# Editing an antibody against a KfrA DNA-binding protein

The starting design is an antibody Fv modelled against a KfrA N-terminal DNA-binding domain-containing protein from Ferrimonas balearica. It sits over a target loop and the helices on either side.

Target sequence: MDDTLRRALTLLTESGKTATLAQLKARVGAQRYPMPVLIQALQQWKVAPQPLHEEVAPEPQARVAGAPSNAELQQQIDDLRQQVAELRDQLAALKPR

Starting design: VH: EVQLVQSGAEVKKPGESLKISCKGSGYTFTDFGIGWVRQMPGKGLEWMGMIRPRNSNTYYSEKFKVQVTISADKSISTAYLQWSSLKASDTAMYYCARDGDDNRVFGGYWGQGTLVTVSS VL: DIVMTQTPLSLSVTPGQPASISCRSSQSLKFSEDDTLLHWYLQKPGQSPQLLIYEVSNRDSGVPDRFSGSGSGTDFTLKISRVEAEDVGVYYCMQDLQFPYTFGQGTKVEIK

Predicted starting complex, target first:
């Protein structure tokens, strides 16, 4: 099962919710999976749960407590743009033949 | 409104390549899978496989795994079914259908079908 | 693969009379008490398939209430309480519990 499903199942289990097909679908809604993929994930989780918590990139604690400034938002935008450009270049290097 | 519009009918000879398309509109294309279903003349429905356009993950029926390629171009909201070398036995109607519908089921929406005829 | 077996393969019905179609799966389609992954489709003549019933008994939007589904585990039934001319076509059961998705052979319903 992929990491998105593992994170969703971790959150459901630790929040005290039953890990049902309906609850898993509600959690992963915008990343709609084929039904067998969700079913297999629930079955694997029932037999051997493998929690995966959201790993948050290190950031200043003061920023977590307060709203980011416009300058901080712009920096985040610039960083994301650079990451997209890097991923695009990596994908281009993987061209078939 | 949600629509899946398929490319037009094809008449081909054995050994030729073919790529047919299924364009999704009226919804966020990357939110749902697209599956392909074959119907041979006078026969029932056969699921061939599907793709999740968000990440290009594909799932194939073993029967079709080496015969066809399923792909998508999310920039134009289009899924594809492709043969590198057609056979006469590929003559059939091909439907695309949306997976992961609001009711959690395959085939809440279907394309109009693409008739592929392969004859010498 | 899960094999889906429909009976009968053909059904001729007097208008206004009931019809019943059986679907049997080679394995249980029950995932949980709330989830049994068996669905029904209708393909009218010259048309694409359309969803009728999902998860055994739930009618899709716009499906008339003369259509009902029932069953358990491996044995499922689609019923039409009063067949109308527009109900003519081929009915399919299908499972999406596991890959590959598999359909029954189809049941052709026609008016006699």
């Amino acid at each position: 099962m992929d990491d998105t499903l593992r994170r969703a199942l971790t959150l459901l289990t630790e929040s005290g919710k039953t890990a049902t097909l309906a609850q898993l679908k509600a959690r992963v809604g915008a990343q709609r999976y084929p039904m067998p993929v969700l079913i297999q994930a629930l079955q694997q989780w029932k037999v051997a749960p493998q929690p995966l918590h959201e790993e948050v990139a290190p950031e200043p604690q003061a920023r977590v407590a307060g709203a980011p400034s416009n300058a901080e938002l712009q920096q985040q935008i610039d960083d994301l743009r650079q990451q997209v450009a890097e991923l695009r270049d990596q994908l281009a290097a993987l061209k078939p033949r | 409104e949600v629509q899946l519009v398929q490319s037009g009918a094809e008449v081909k000879k054995p050994g030729e390549s073919l790529k047919i398309s299924c364009k999704g509109s009226g919804y966020t294309f990357t939110d749902f899978g697209i599956g392909w279903v074959r119907q041979m003349p006078g026969k029932g429905l056969e699921w061939m496989g599907m793709i999740r356009p968000r990440n290009s993950n594909t799932y194939y029926s073993e029967k079709f795994k080496v015969q066809v390629t399923i792909s998508a171009d999310k920039s134009i909201s289009t899924a594809y079914l492709q043969w590198s070398s057609l056979k006469a036995s590929d003559t059939a109607m091909y439907y695309c259908a949306r997976d992961g519908d609001d009711n959690r089921v395959f085939g809440g929406y279907w394309g109009q079908g693409t008739l592929v005829t392969v004859s010498s | 693969d899960i094999v889906m077996t429909q009976t009968p393969l053909s059904l001729s019905v007097t208008p206004g009379q009931p019809a019943s179609i059986s679907c049997r799966s080679s394995q249980s389609l029950k995932f949980s008490e709330d989830d049994t992954l068996l669905h029904w489709y209708l393909q009218k003549p010259g048309q694409s398939p359309q969803l009728l019933i999902y998860e055994v008994s739930n009618r899709d939007s716009g499906v008339p209430d003369r259509f009902s589904g029932s069953g358990s585990g491996t044995d499922f039934t689609l019923k039409i309480s009063r067949v109308e001319a527009e109900d003519v076509g081929v009915y399919y059961c299908m499972q999406d519990l596991q890959f590959p998705y598999t359909f029954g052979q189809g049941t052709k319903v026609e008016i006699k």

Binder residues are marked HC for the heavy chain or LC for the light chain, and numbering runs sequentially along each chain. The HC mainly faces the target loop, G29 to P34, including the positively charged R32. The LC covers a largely nonpolar helical surface that includes target L21, M35, P36, V37, I39 and L42.

All structures and binding effects here come from computation, not measurement. Each step makes one edit to the running best and is compared with it.

## 1. What does LC L37F do in CDR-L1?

The modelled interface deteriorates. LC L37 rests against target M35, whereas the phenylalanine variant cannot be placed on the target with confidence. Both side chains are nonpolar, so the rigid, larger ring may simply fit less well. The starting design remains the running best.

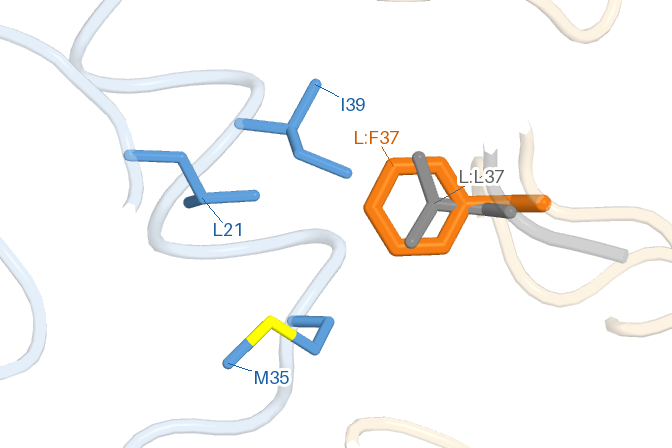
LC L37F is shown with the old side chain in gray, the new one in orange and target L21, M35 and I39 in blue. Only one of the repeated predictions is pictured each time, with dashes for its possible hydrogen bonds; only those that persist from model to model count as bonds in the text.

## 2. How does LC D35I fare in the same loop?

This edit is predicted to be damaging and is dropped. LC D35 touches target L21, which might seem a natural partner for isoleucine, yet no reliable binding arrangement emerges. The contact alone does not explain this, though aspartate may suit the loop's shape or its exposure to water.

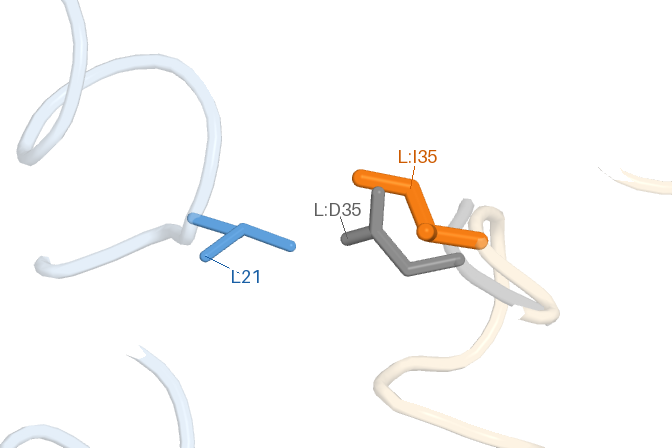
The LC D35I variant is laid onto the earlier design's pose beside target L21.

## 3. What follows from HC F32Y in CDR-H1?

The modelled interface improves, and the edit joins the running best. Tyrosine lies against target R32 as phenylalanine does, preserving a favorable pairing of aromatic ring and positive charge. Elsewhere, HC D101 gains a backbone hydrogen bond to that arginine. The added hydroxyl may therefore help indirectly, by settling the loops around it.

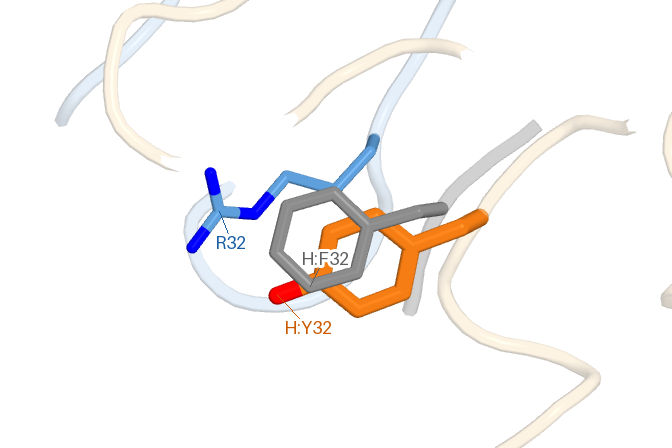
HC F32Y is shown next to target R32.

## 4. What happens with HC Y32E?

It is expected to reduce affinity sharply, so tyrosine stays. Glutamate could in principle form a salt bridge with target R32, but it removes the ring that lies against that residue, and the complex becomes uncertain. Taken together, the side chains tried here suggest that an aromatic face matters more than an opposite charge.

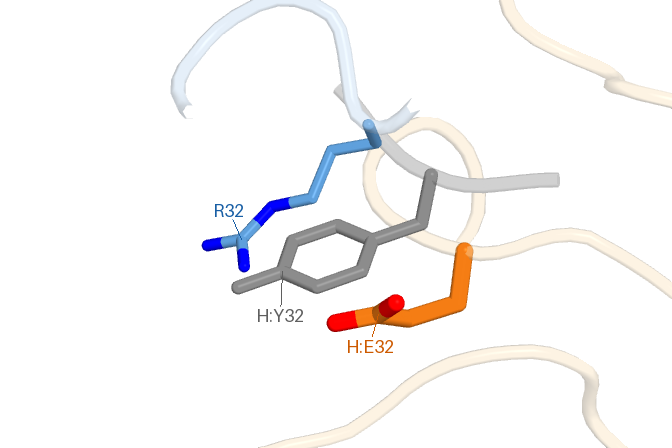
HC Y32E appears with target R32.

## 5. How does CDR-H3 respond to HC R104S?

The edit is predicted to be damaging and is not kept. In the running best, HC R104 hydrogen bonds to the backbone of target K25 and G29 and leans on target K25 and R32, despite sharing their charge. Serine touches only target M35, and the backbone hydrogen bonds from HC G100 and D101 to target R32 disappear. Relief from repulsion apparently cannot repay these losses.

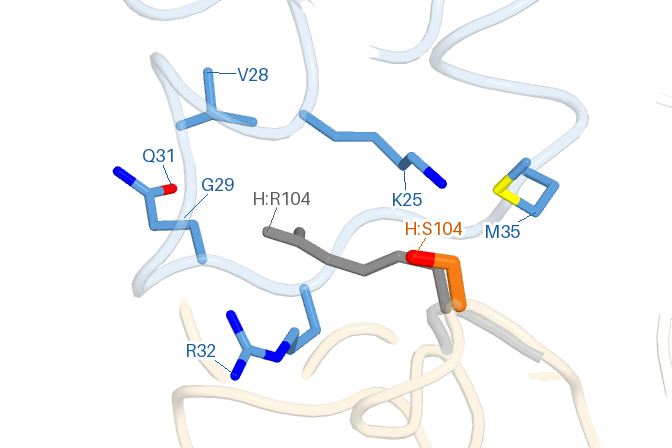
HC R104S is drawn among target K25, V28, G29, Q31, R32 and M35.

## 6. What about HC R104W?

The modelled interface improves greatly, making this the running best. Tryptophan gives up arginine's hydrogen bonds to the target backbone but still meets target K25 and R32, and also reaches M35 and L38. LC D96 loses its contact with target M35. The broad, neutral ring probably suits a site that mixes basic and nonpolar residues, filling it without charge repulsion.

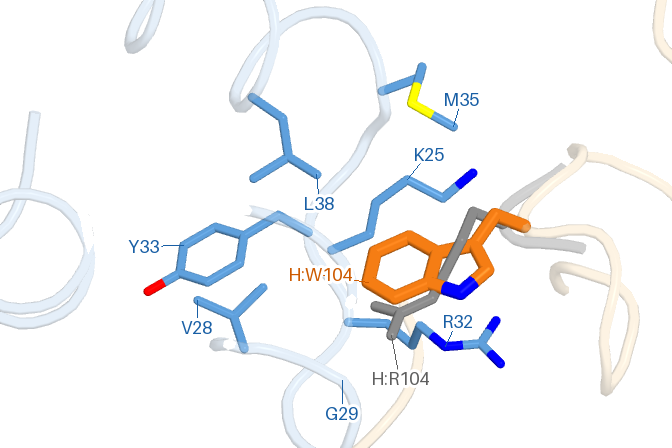
HC R104W is shown with target K25, V28, G29, R32, Y33, M35 and L38.

## 7. What does HC R52F change in CDR-H2?

It is predicted to be tolerated, with no clear gain, so arginine stays. HC R52 hydrogen bonds to the backbone of target R32 and touches Y33, while phenylalanine lies against target R32, Y33 and P34. LC D96 regains target M35, but HC D31 loses its contacts with target A30 and R32, and HC R54 leaves target Q31. The gains and losses seem to cancel.

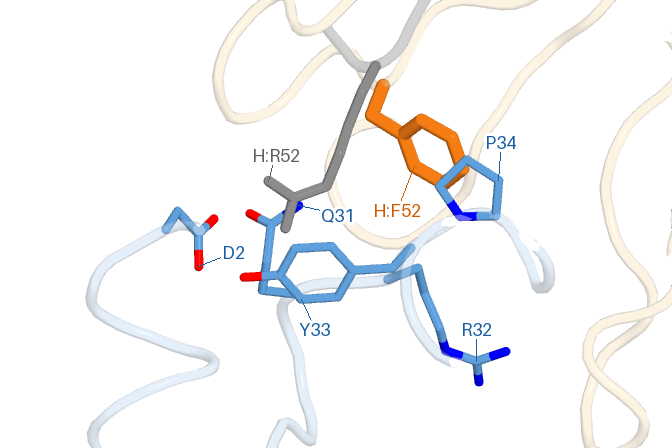
HC R52F appears alongside target D2, Q31, R32, Y33 and P34.

## 8. How does HC D31Y fare in CDR-H1?

The modelled interface deteriorates severely, and the edit is discarded. HC D31 touches target A30, and its backbone hydrogen bonds to that of target R32. With tyrosine, the antibody docks differently, bringing the new ring against target D78 and Q82. This suggests that the original arrangement accommodates the bulky residue poorly, and shows that new contacts need not mean progress.

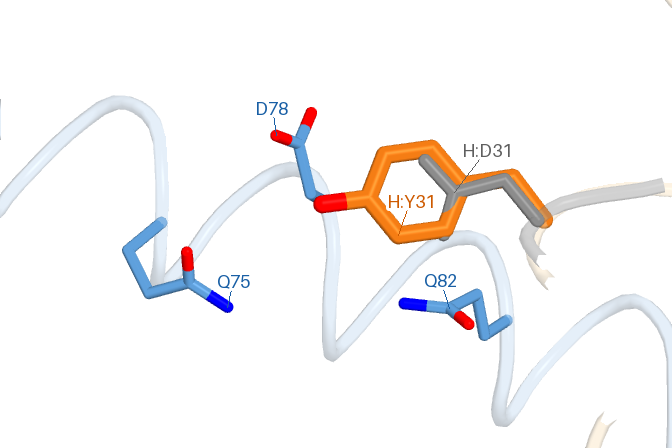
HC D31Y is shown near target Q75, D78 and Q82, with the old binder laid onto the new pose.

## 9. What is the effect of HC W104E?

This edit is expected to reduce affinity greatly. Tryptophan spans target K25, R32, M35 and L38, while the glutamate variant has no dependable placement. A negative charge might complement the basic residues, but a small, strongly hydrated side chain probably cannot replace the ring's nonpolar surface. The running best keeps tryptophan.

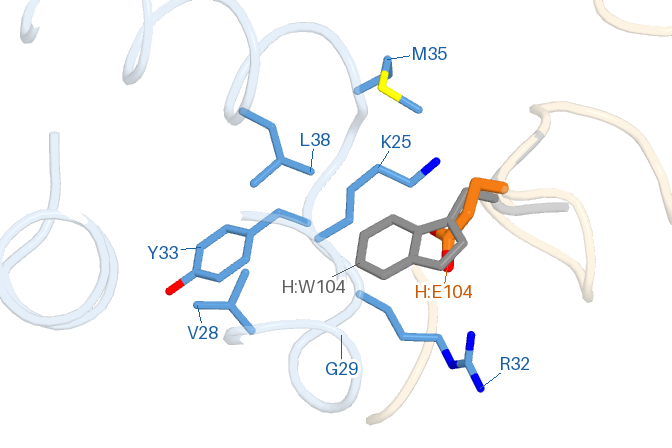
HC W104E is drawn with target K25, V28, G29, R32, Y33, M35 and L38.

## 10. What does LC F99K do in CDR-L3?

It is predicted to be highly damaging and is left behind. LC F99 covers target P34, P36 and V37, and with lysine the model finds no convincing complex. Proline rings and valine make good partners for an aromatic face, but offer little to compensate a charge drawn out of water, which may account for the loss.

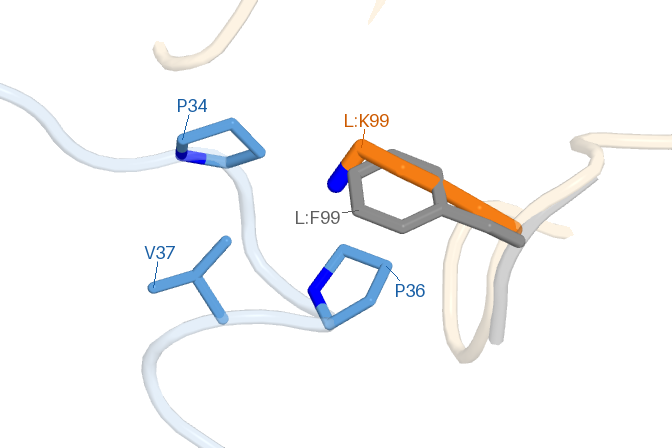
The LC F99K variant is overlaid on the earlier design's pose at target P34, P36 and V37.

## 11. How does CDR-L1 take LC F31K?

The modelled interface deteriorates markedly, so phenylalanine remains. LC F31 nestles among target L21, I39, L42 and Q43, bridging the helices, whereas the lysine variant's position is uncertain. A likely reason is that a charge replaces a ring on a mostly hydrophobic patch.

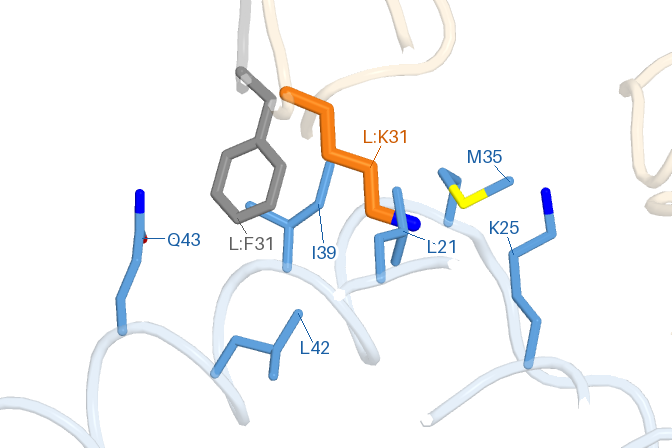
The LC F31K variant is laid onto the earlier design's pose with target L21, K25, M35, I39, L42 and Q43.

## 12. What comes of HC G33P in CDR-H1?

The edit is predicted to be advantageous and is carried forward. Glycine makes no consistent target contact, but proline meets target R32, Y33 and P34. HC N103 also gains a backbone hydrogen bond to target R32. Proline adds a compact nonpolar surface and restricts backbone motion, and either property could contribute.

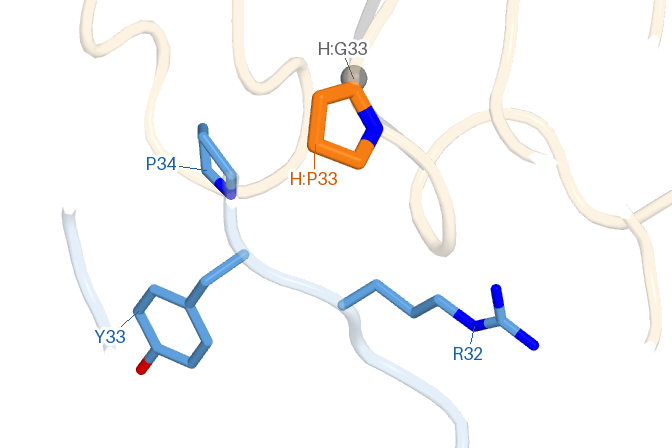
HC G33P is shown against target R32, Y33 and P34.

## 13. How does HC D99R play out in CDR-H3?

It is expected to reduce affinity steeply and is not adopted. HC D99 only grazes target R32, yet the arginine variant cannot be reliably positioned. So slight a contact does not explain the size of the effect. A longer, positive side chain might repel target R32 or disturb the antibody's own loop.

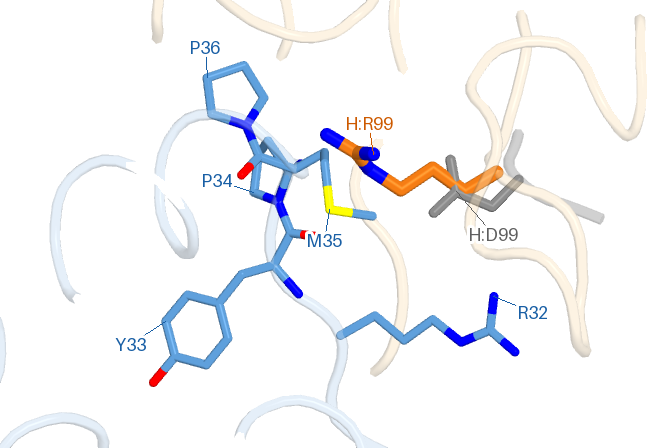
The HC D99R variant is superimposed on the earlier design's pose near target R32, Y33, P34, M35 and P36.

## 14. What happens when HC W104R restores the starting residue?

The modelled interface deteriorates sharply, and tryptophan is retained. In the running best, HC W104 contacts target K25, V28, R32, M35 and L38, while arginine now holds no lasting contact. HC R52 also loses its hydrogen bond to the backbone of target Q31, and HC N103 its backbone bond to target R32. This again points to a preference for neutral bulk here.

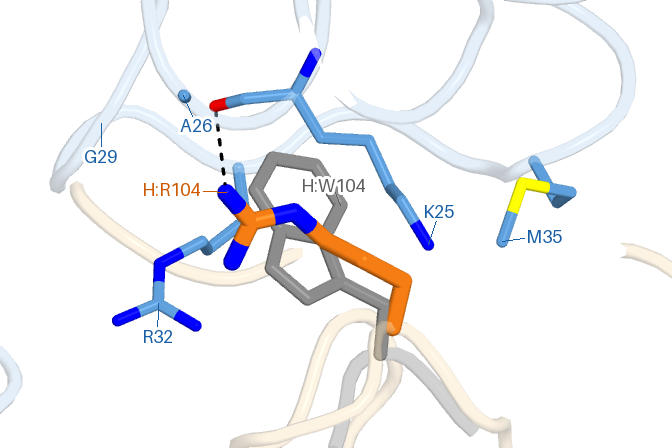
HC W104R appears with target K25, A26, G29, R32 and M35, with the old binder laid onto the new pose.

## 15. What does HC R54Q do in CDR-H2?

Predicted affinity is essentially unchanged, so the running best keeps arginine. HC R54 both touches and hydrogen bonds to target Q31, while glutamine keeps the contact without the bond. That bond seems to add little, perhaps because water can satisfy the same polar groups.

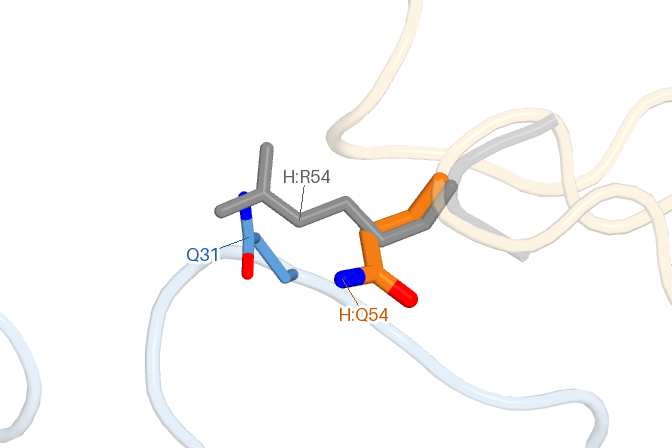
HC R54Q is drawn beside target Q31.

## 16. How does CDR-H1 respond to HC D31L?

The edit is predicted to be severely damaging, and aspartate stays. HC D31 contacts target A30 and shares a backbone hydrogen bond with target R32, but leucine yields no trustworthy arrangement. Leucine has the same backbone groups, so the contacts give only a partial account. As with tyrosine, replacing the small polar side chain may unsettle this close approach.

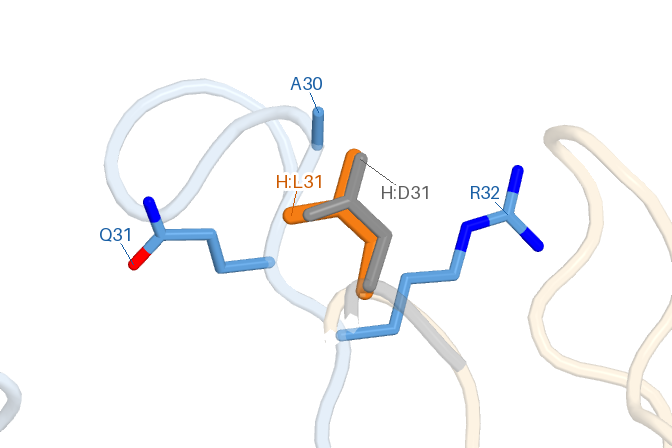
The HC D31L variant is laid onto the earlier design's pose beside target A30, Q31 and R32.

## 17. What is the effect of LC Y101I in CDR-L3?

It is predicted to be tolerated but brings no clear benefit, so tyrosine is kept. LC Y101 rests on target P36, which isoleucine only brushes. LC D96 picks up a contact with that same proline, possibly making up the difference.

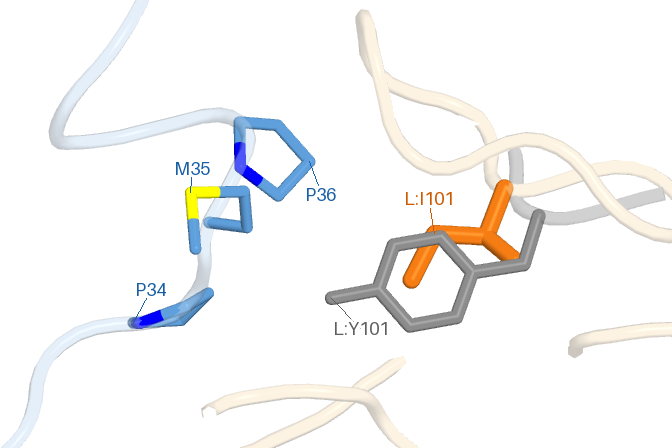
LC Y101I is shown with target P34, M35 and P36.

## Which design ranks highest?

The overall best combines HC F32Y, HC R104W and HC G33P. Together they are expected to enhance affinity greatly over the start, and the interface is predicted with confidence.

Final design: VH: EVQLVQSGAEVKKPGESLKISCKGSGYTFTDYPIGWVRQMPGKGLEWMGMIRPRNSNTYYSEKFKVQVTISADKSISTAYLQWSSLKASDTAMYYCARDGDDNWVFGGYWGQGTLVTVSS VL: DIVMTQTPLSLSVTPGQPASISCRSSQSLKFSEDDTLLHWYLQKPGQSPQLLIYEVSNRDSGVPDRFSGSGSGTDFTLKISRVEAEDVGVYYCMQDLQFPYTFGQGTKVEIK

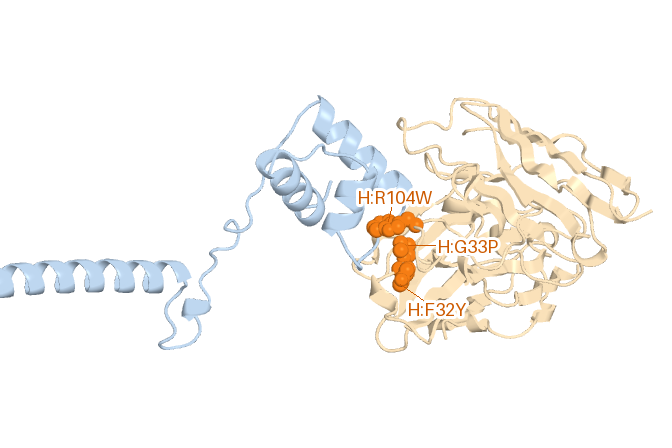
The whole final complex shows the target in pale blue and the binder in pale orange, with the side chains from HC F32Y, G33P and R104W as orange spheres.

## What does this target want from a binder?

The predictions favor a binder that surrounds target R32 with rings and backbone hydrogen bonds. At HC 32 they favor an aromatic residue, with tyrosine ahead of phenylalanine, and at HC 33 proline over glycine. The backbones of HC D31, G100, D101 and N103 supply hydrogen bonds. At HC 104, tryptophan leads the side chains tried, reaching from target K25 and R32 to the nonpolar V28, M35 and L38.

On the helical surface, the predictions favor keeping LC F31 and F99 over their hydrophobic patches, along with LC L37 and D35. There appears to be more freedom at HC 52, HC 54 and LC 101, although only one alternative is tried at each.

They argue against charged residues at HC 32, HC 104, LC 31 and LC 99, even where the target offers an opposite charge, and against shrinking HC 104 to serine. They also disfavor larger hydrophobic residues in place of HC D31 or LC D35, and arginine in place of HC D99, however modest the contacts of those aspartates look.